Client: What stands out at this site on the DUF1905 domain-containing protein from Actinomycetes?

Consultant: A phenylalanine set between two glycines in a loop. The site also offers tryptophans, a hydrophobic strand surface and arginines.

Client: Here is the target: MDVDFEARLRLWDARKHDSWTFVDLPTDLADEIADAAEGVSRGFGSVRVEATIGTTTWRTSIFPGAETYVLPIKAAVRRRESVEAGDVARVRLRLVDVDGPA

And the starting minibinder: QRRRRRRLRRRRRRVARILRRILRRKLRKKYAKRGSSRALEREIVRLFRSMKSMLMYFFMQYMSKAGFSPGAAEAEEELEEEVEDAVDDMLD

The predicted pose of the binder on its target:
Amino acid sequence: MDVDFEARLRLWDARKHDSWTFVDLPTDLADEIADAAEGVSRGFGSVRVEATIGTTTWRTSIFPGAETYVLPIKAAVRRRESVEAGDVARVRLRLVDVDGPA
Amino acid sequence: QRRRRRRLRRRRRRVARILRRILRRKLRKKYAKRGSSRALEREIVRLFRSMKSMLMYFFMQYMSKAGFSPGAAEAEEELEEEVEDAVDDMLD
């Protein structure tokens, strides 16, 4: 399953200089992802993904939030792609392990 | 409501202790190659501060949906495994 969207990068806690940065997935994808990931979720209901911003692809997870999934974006990716909180980025996600483990 | 808040605070403190323990274990392996214990301690503190509030939010969402029940030894091992999985995914 592949999804492609634009989202604004946000600081988890704007009062902290070393706060994590993240995006929310579009809310209309939340049920579809939950259905696709049934039975293969990880810690705290997270779903393994291969994420792409610009030219950088990395393995990570999205986590269930109050309304939709949350994707934390690590500093190494932000430095490589020169993005920061406040920017809008185009994000591609490929859900891994959703068609059954190999 | 006051008793529920106390139980919630205890659970949150336990998650924080687990987070710190896991970070120390994983980073000790990384910094063993570099041979610097001062750099290790600084990085543990930095990652703990940066990850704690986000991890706690994910934990609270998970508990509200799952109806988490503390107390059993197996439940404590399950919590540690959940935290370790989440930390692995965030650090990858």

Consultant: The binder's second helix lies against target W12, W20 and F63, and its second and third helices both meet that phenylalanine, target F44. All structures and binding effects here are computed, not measured. Each trial mutates the best binder so far, the template.

Client: The first trial changes S to N at position 50 and Y to V at 62. S50 touches target D18 and hydrogen-bonds to W20; Y62 rests on target F44.

Consultant: It is predicted to bind far worse, with no reliable pose. Valine may be too short to cover F44, but either mutation could be responsible.

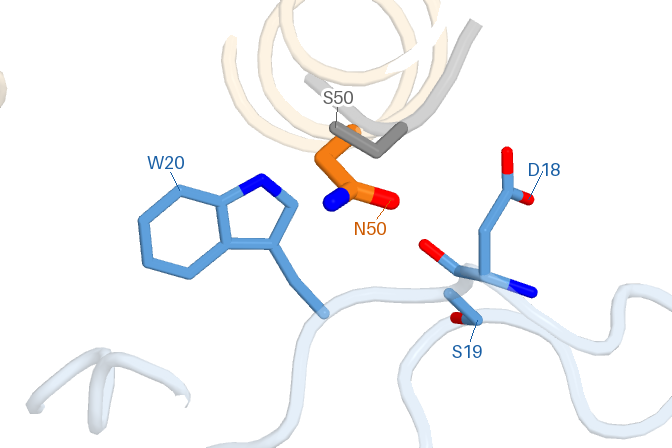
S to N at position 50, overlaid on the template's pose near target D18 and W20, with old side chains gray, new orange and target residues blue. Only one of the repeated predictions is pictured each time, with dashes for its possible hydrogen bonds; the text counts only contacts that most of the models share.

Client: What about R to Y at 49 and F to M at 58? R49 grazes target K16 and D18, while F58 nestles against target F44, F63, V70 and P72.

Consultant: This underperforms badly in silico, again without a convincing pose. Losing the ring from that hydrophobic patch is the likelier cause.

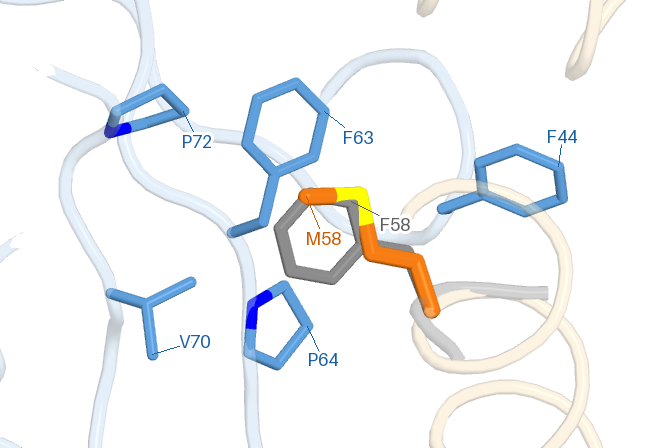
F to M at position 58, with target F44, F63, V70 and P72.

Client: And R to H at 49 with S to L at 50, giving up the serine that bonds to target W20?

Consultant: That is inferior by the score. H49 only brushes target K16, and L50 only D18. The W20 bonds disappear, suggesting that a small polar residue suits position 50.

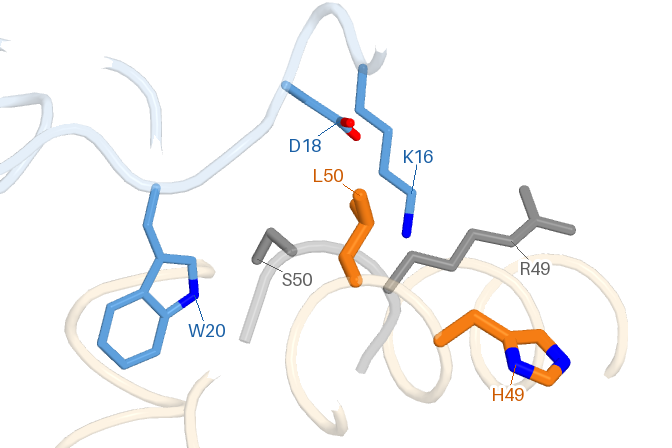
R to H at 49 and S to L at 50, near target K16, D18 and W20.

Client: Next, Y to F at 62, on target F44, and D to A at 89. D89 forms salt bridges with target R42 and R48 and hydrogen-bonds to S61.

Consultant: The pair outperforms the start in silico and becomes the template. The pose shifts: F62 covers target G43, F44 and G45, and A89 meets F63. Binder V15 reaches target F44, L47 reaches W20, and R46 pairs with D18. Closer nonpolar packing may outweigh the lost salt bridges, though the credit cannot be divided.

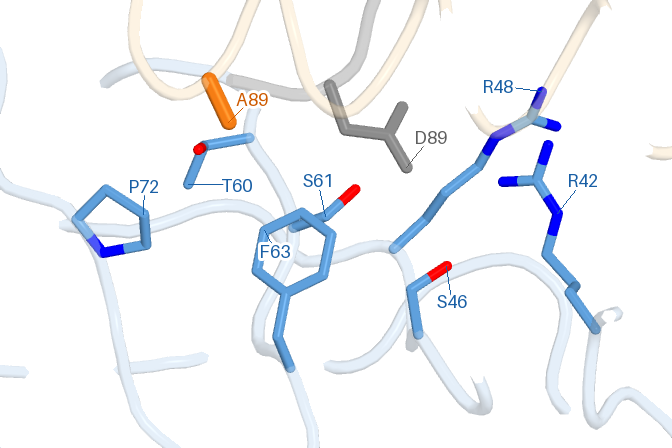
D to A at position 89, with target R42, R48, S61 and F63.

Client: How about Q to R at 61 and L to K at 91? Q61 lies along target P64, G65 and A66; L91 skims target K74.

Consultant: Binding is much less likely, by the model. R61 hydrogen-bonds to the backbone of target G65, and K91's backbone to target K74, but packing along the P64 turn goes. New hydrogen bonds apparently do not compensate.

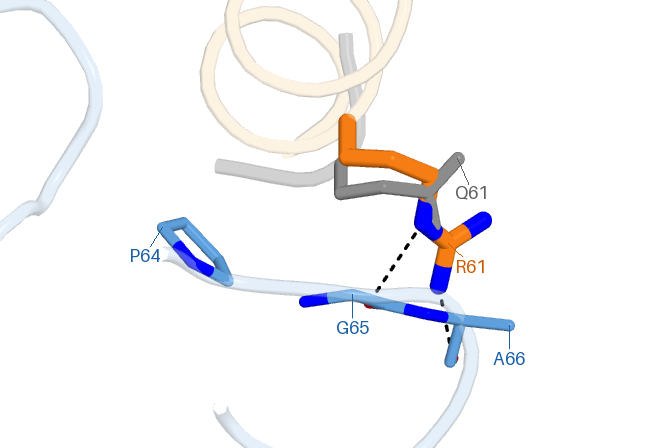
Q to R at position 61, beside target P64, G65 and A66.

Client: Now L to F at 47, F to K at 59, Q to I at 61 and E to D at 82. L47 touches target W20, F59 target F44, and Q61 the P64 turn. E82 hydrogen-bonds to the target backbone at G43, F44 and S46.

Consultant: The variant is far inferior by the score, and no dependable pose emerges. Lysine may suit F44 poorly, and aspartate may fall short of the loop; neither is tested alone.

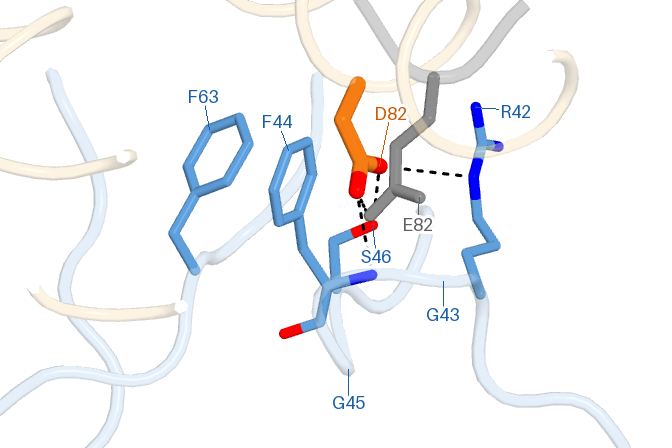
E to D at position 82, by the target loop from R42 to S46.

Client: Take R to V at 11, R to K at 46, E to N at 78 and A to E at 89. R11 and E78 graze the target's F44 loop, R46 pairs with target D18, and A89 touches target F63.

Consultant: Predicted binding is much worse. V11 and N78 make no lasting contact, and K46 touches D18 without a salt bridge. E89 bonds to target R48 and S61, yet binder V15 and L47 lose their packing. An acid at 89 may work against the shifted pose.

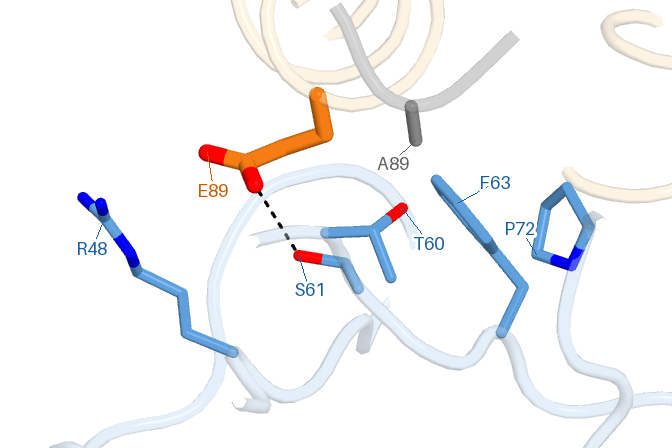
A to E at position 89, with target R48, S61 and F63.

Client: What of L to R at 47, on target W20, with F to M at 58? F58 now touches target W12, F63, P64 and V70.

Consultant: It underperforms the template in silico. R47 leaves W20, and M58 keeps only F63. A flexible methionine probably cannot fill the space a ring does.

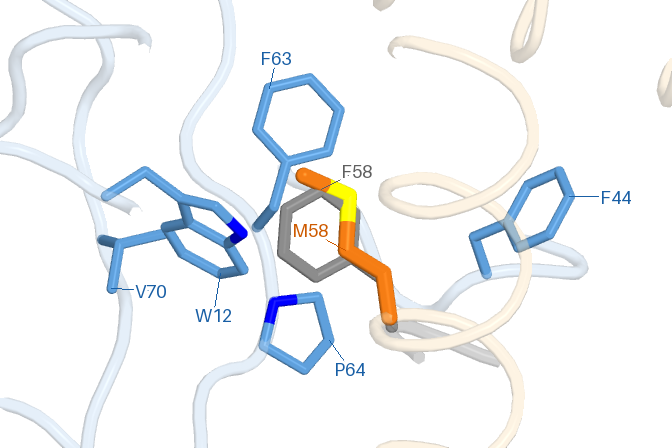
F to M at position 58, among target W12, F63, P64 and V70.

Client: Then Q to N at 61, on the target's P64 turn, and A to E at 73, which has no stable target contact?

Consultant: This one is more likely to bind, by the model, so both mutations carry forward. N61 packs against target P64 and G65 and hydrogen-bonds to P64's backbone. The shorter amide seems to fit the turn, although E73, still out of contact, could help indirectly.

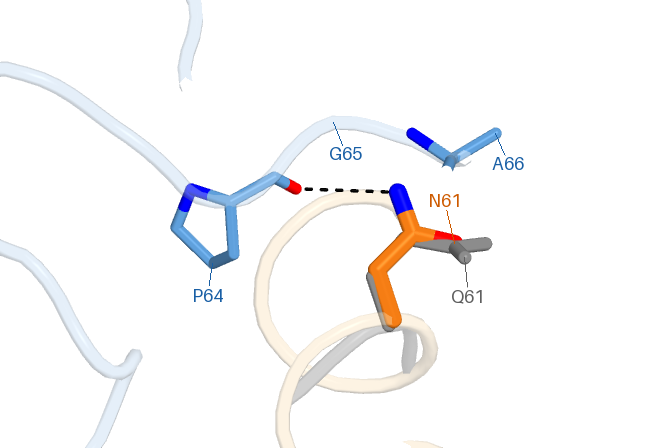
Q to N at position 61, beside target P64, G65 and A66.

Client: Consider L to A at 55, E to I at 74, E to D at 82 and D to T at 92. On the target, L55 touches F44, E74 grazes G43, E82 grips that same loop, and D92 bonds to A75's backbone.

Consultant: By the score it is greatly inferior, with no trustworthy pose. Shortening both L55 and E82 plausibly loosens the hold on the loop.

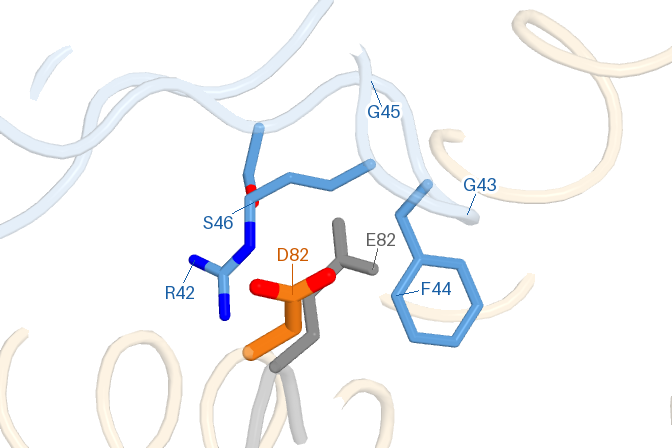
E to D at position 82, overlaid on the template's pose near target G43, F44 and S46.

Client: And D to Q at 88 with D to Y at 92? D88's backbone bonds to target K74, and D92 to target A75.

Consultant: They are predicted to bind worse. Both bonds go, leaving glancing contacts with target K74 and A76. Acids may better suit this positively charged region.

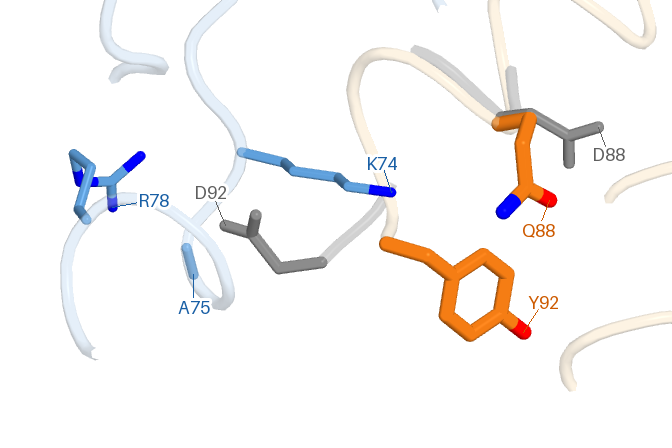
D to Q at 88 and D to Y at 92, near target K74, A75 and R78.

Client: Suppose E to M at 82, the residue bonded to the F44 loop, and D to E at 85, which pairs with target R42 and R48?

Consultant: In silico it underperforms by a wide margin. E85 keeps those salt bridges and adds bonds to target S46 and S61. M82 touches G43 and F44 but makes no hydrogen bonds, probably the greater loss.

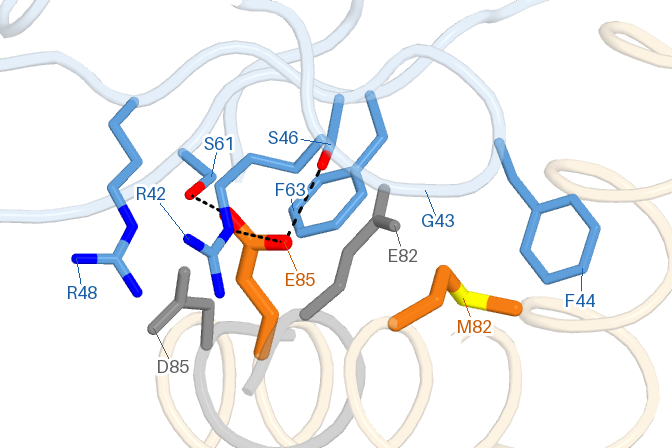
E to M at 82 and D to E at 85, with target R42, F44, S46 and R48.

Client: What about R to F at 46, target D18's salt-bridge partner, with E to N at 82, on the loop?

Consultant: The model makes binding far less likely. F46 merely packs against D18, and N82 retains a hydrogen bond only to target G43. Both losses could contribute.

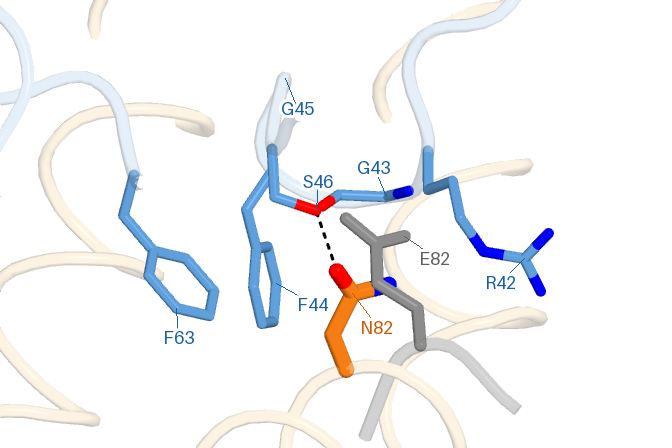
E to N at position 82, with target G43, F44 and S46.

Client: And L to Y at 79 with E to Y at 82? Both old residues touch target F44.

Consultant: It is roughly level by the score, so the template stays. Y79 remains on F44, while Y82 packs against target G43, F44 and F63. Aromatic packing may offset the lost hydrogen bonds, so glutamate is not the only option.

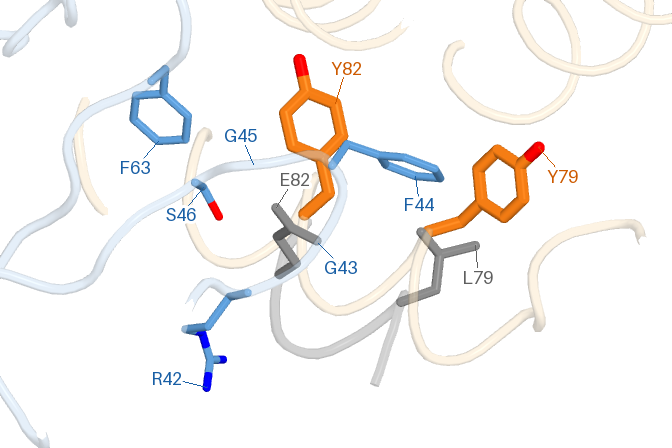
L to Y at 79 and E to Y at 82, near target G43, F44 and F63.

Client: Next come M to L at 54, S to R at 64, E to P at 74 and V to I at 83. On the target, M54 touches W12, W20 and F22, E74 grazes G43, and V83 meets F44; S64 has no steady partner.

Consultant: The set is predicted to bind better and becomes the template. L54 sits on target W12 and F22, R64 bonds to A66's backbone, I83 stays on F44, and P74 has no lasting contact. Binder F58 also reaches target F22. A snugger fit and the new bond may both help, but no mutation is isolated.

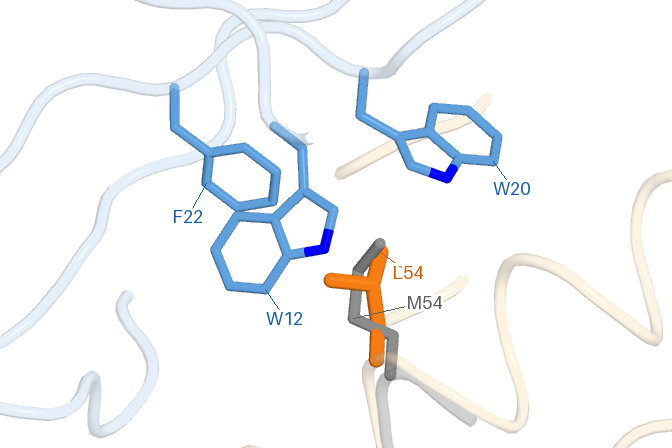
M to L at position 54, with target W12, W20 and F22.

Client: How about F to I at 58, F to W at 62, K to Y at 65 and L to R at 91? On the target, F58 fills the F63 patch, F62 covers the F44 loop, and K65 and L91 skim E67 and K74 respectively.

Consultant: That heavily underperforms in silico. I58 keeps only F63, W62 and Y65 lack stable contacts, and R91 still skims K74. Isoleucine may be too small, and tryptophan too bulky.

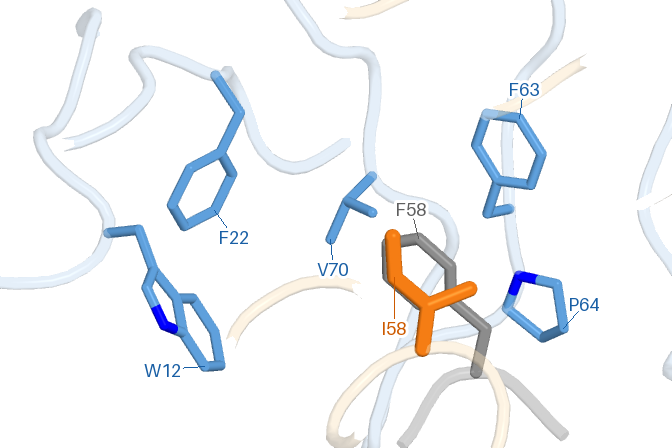
F to I at position 58, among target F22, F63, P64 and V70.

Client: And M to F at 51, on target W20, with D to N at 85, paired with target R42 and R48?

Consultant: It is less likely to bind, by the model. F51 still meets W20, but neutral N85 loses the salt bridges, which points to charge mattering here.

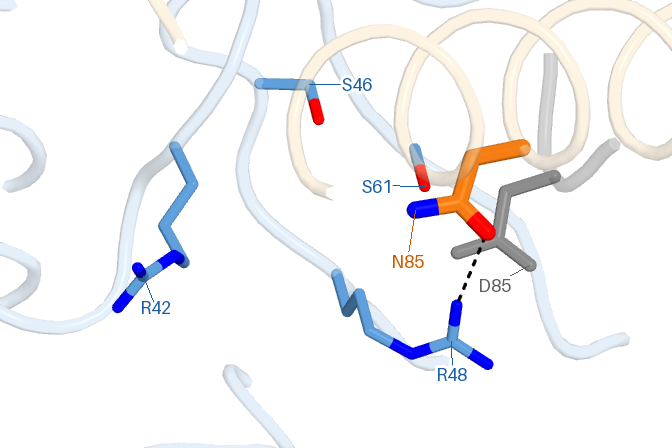
D to N at position 85, with target R42, S46, R48 and S61.

Client: Then L to G at 55, F to D at 62, R to Q at 64 and E to K at 82? R64 bonds to target A66, and the others contact the F44 loop.

Consultant: It is predicted to bind far worse, with no credible pose. F44 probably loses its nonpolar cover, and lysine may repel the nearby target arginines.

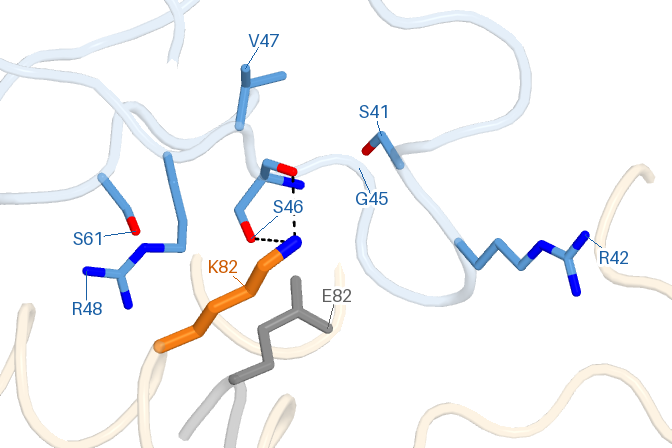
E to K at position 82, near target R42, S46 and R48.

Client: Which design is best overall?

Consultant: The template carrying L54, N61, F62, R64, E73, P74, I83 and A89. It is far superior to the start by the score, with a confidently predicted interface.

Its sequence is: QRRRRRRLRRRRRRVARILRRILRRKLRKKYAKRGSSRALEREIVRLFRSMKSLLMYFFMNFMRKAGFSPGAEPAEEELEEEIEDAVDAMLD

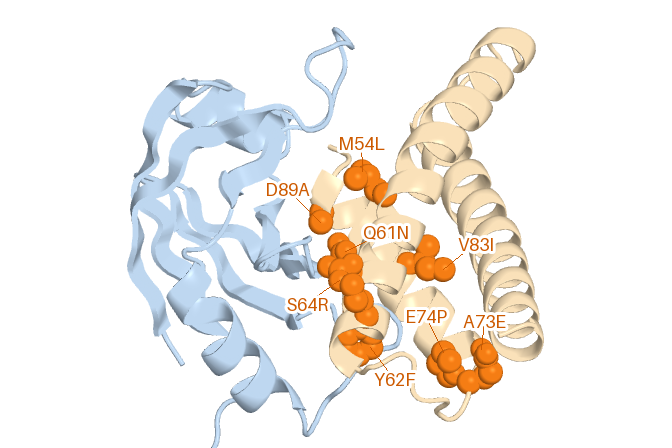
The final complex, target pale blue and binder pale orange, with side chains changed from the start as orange spheres.

Client: So what does this target want?

Consultant: The predictions favor surrounding target F44 with nonpolar side chains at binder positions 15, 55, 59, 62, 79 and 83, and placing phenylalanine at 58 against target F22, F63, P64 and V70. Binder L47, M51, L54, Y57 and M90 cover the target's tryptophans, while small alanines at 86 and 89 meet F63.

Among polar residues, they favor glutamate at 82 for the loop backbone, though tyrosine is tolerated alongside Y79, and acids at 81, 85 and 92 facing target arginines. Binder R46 pairs with target D18, S50 bonds to W20, and N61 and R64 bond to the backbone from P64 to A66.

They argue against removing the ring at 58, shrinking or charging F44's nonpolar partners, neutralizing 85 or restoring an acid at 89. Since the mutations come in groups, each preference remains an inference.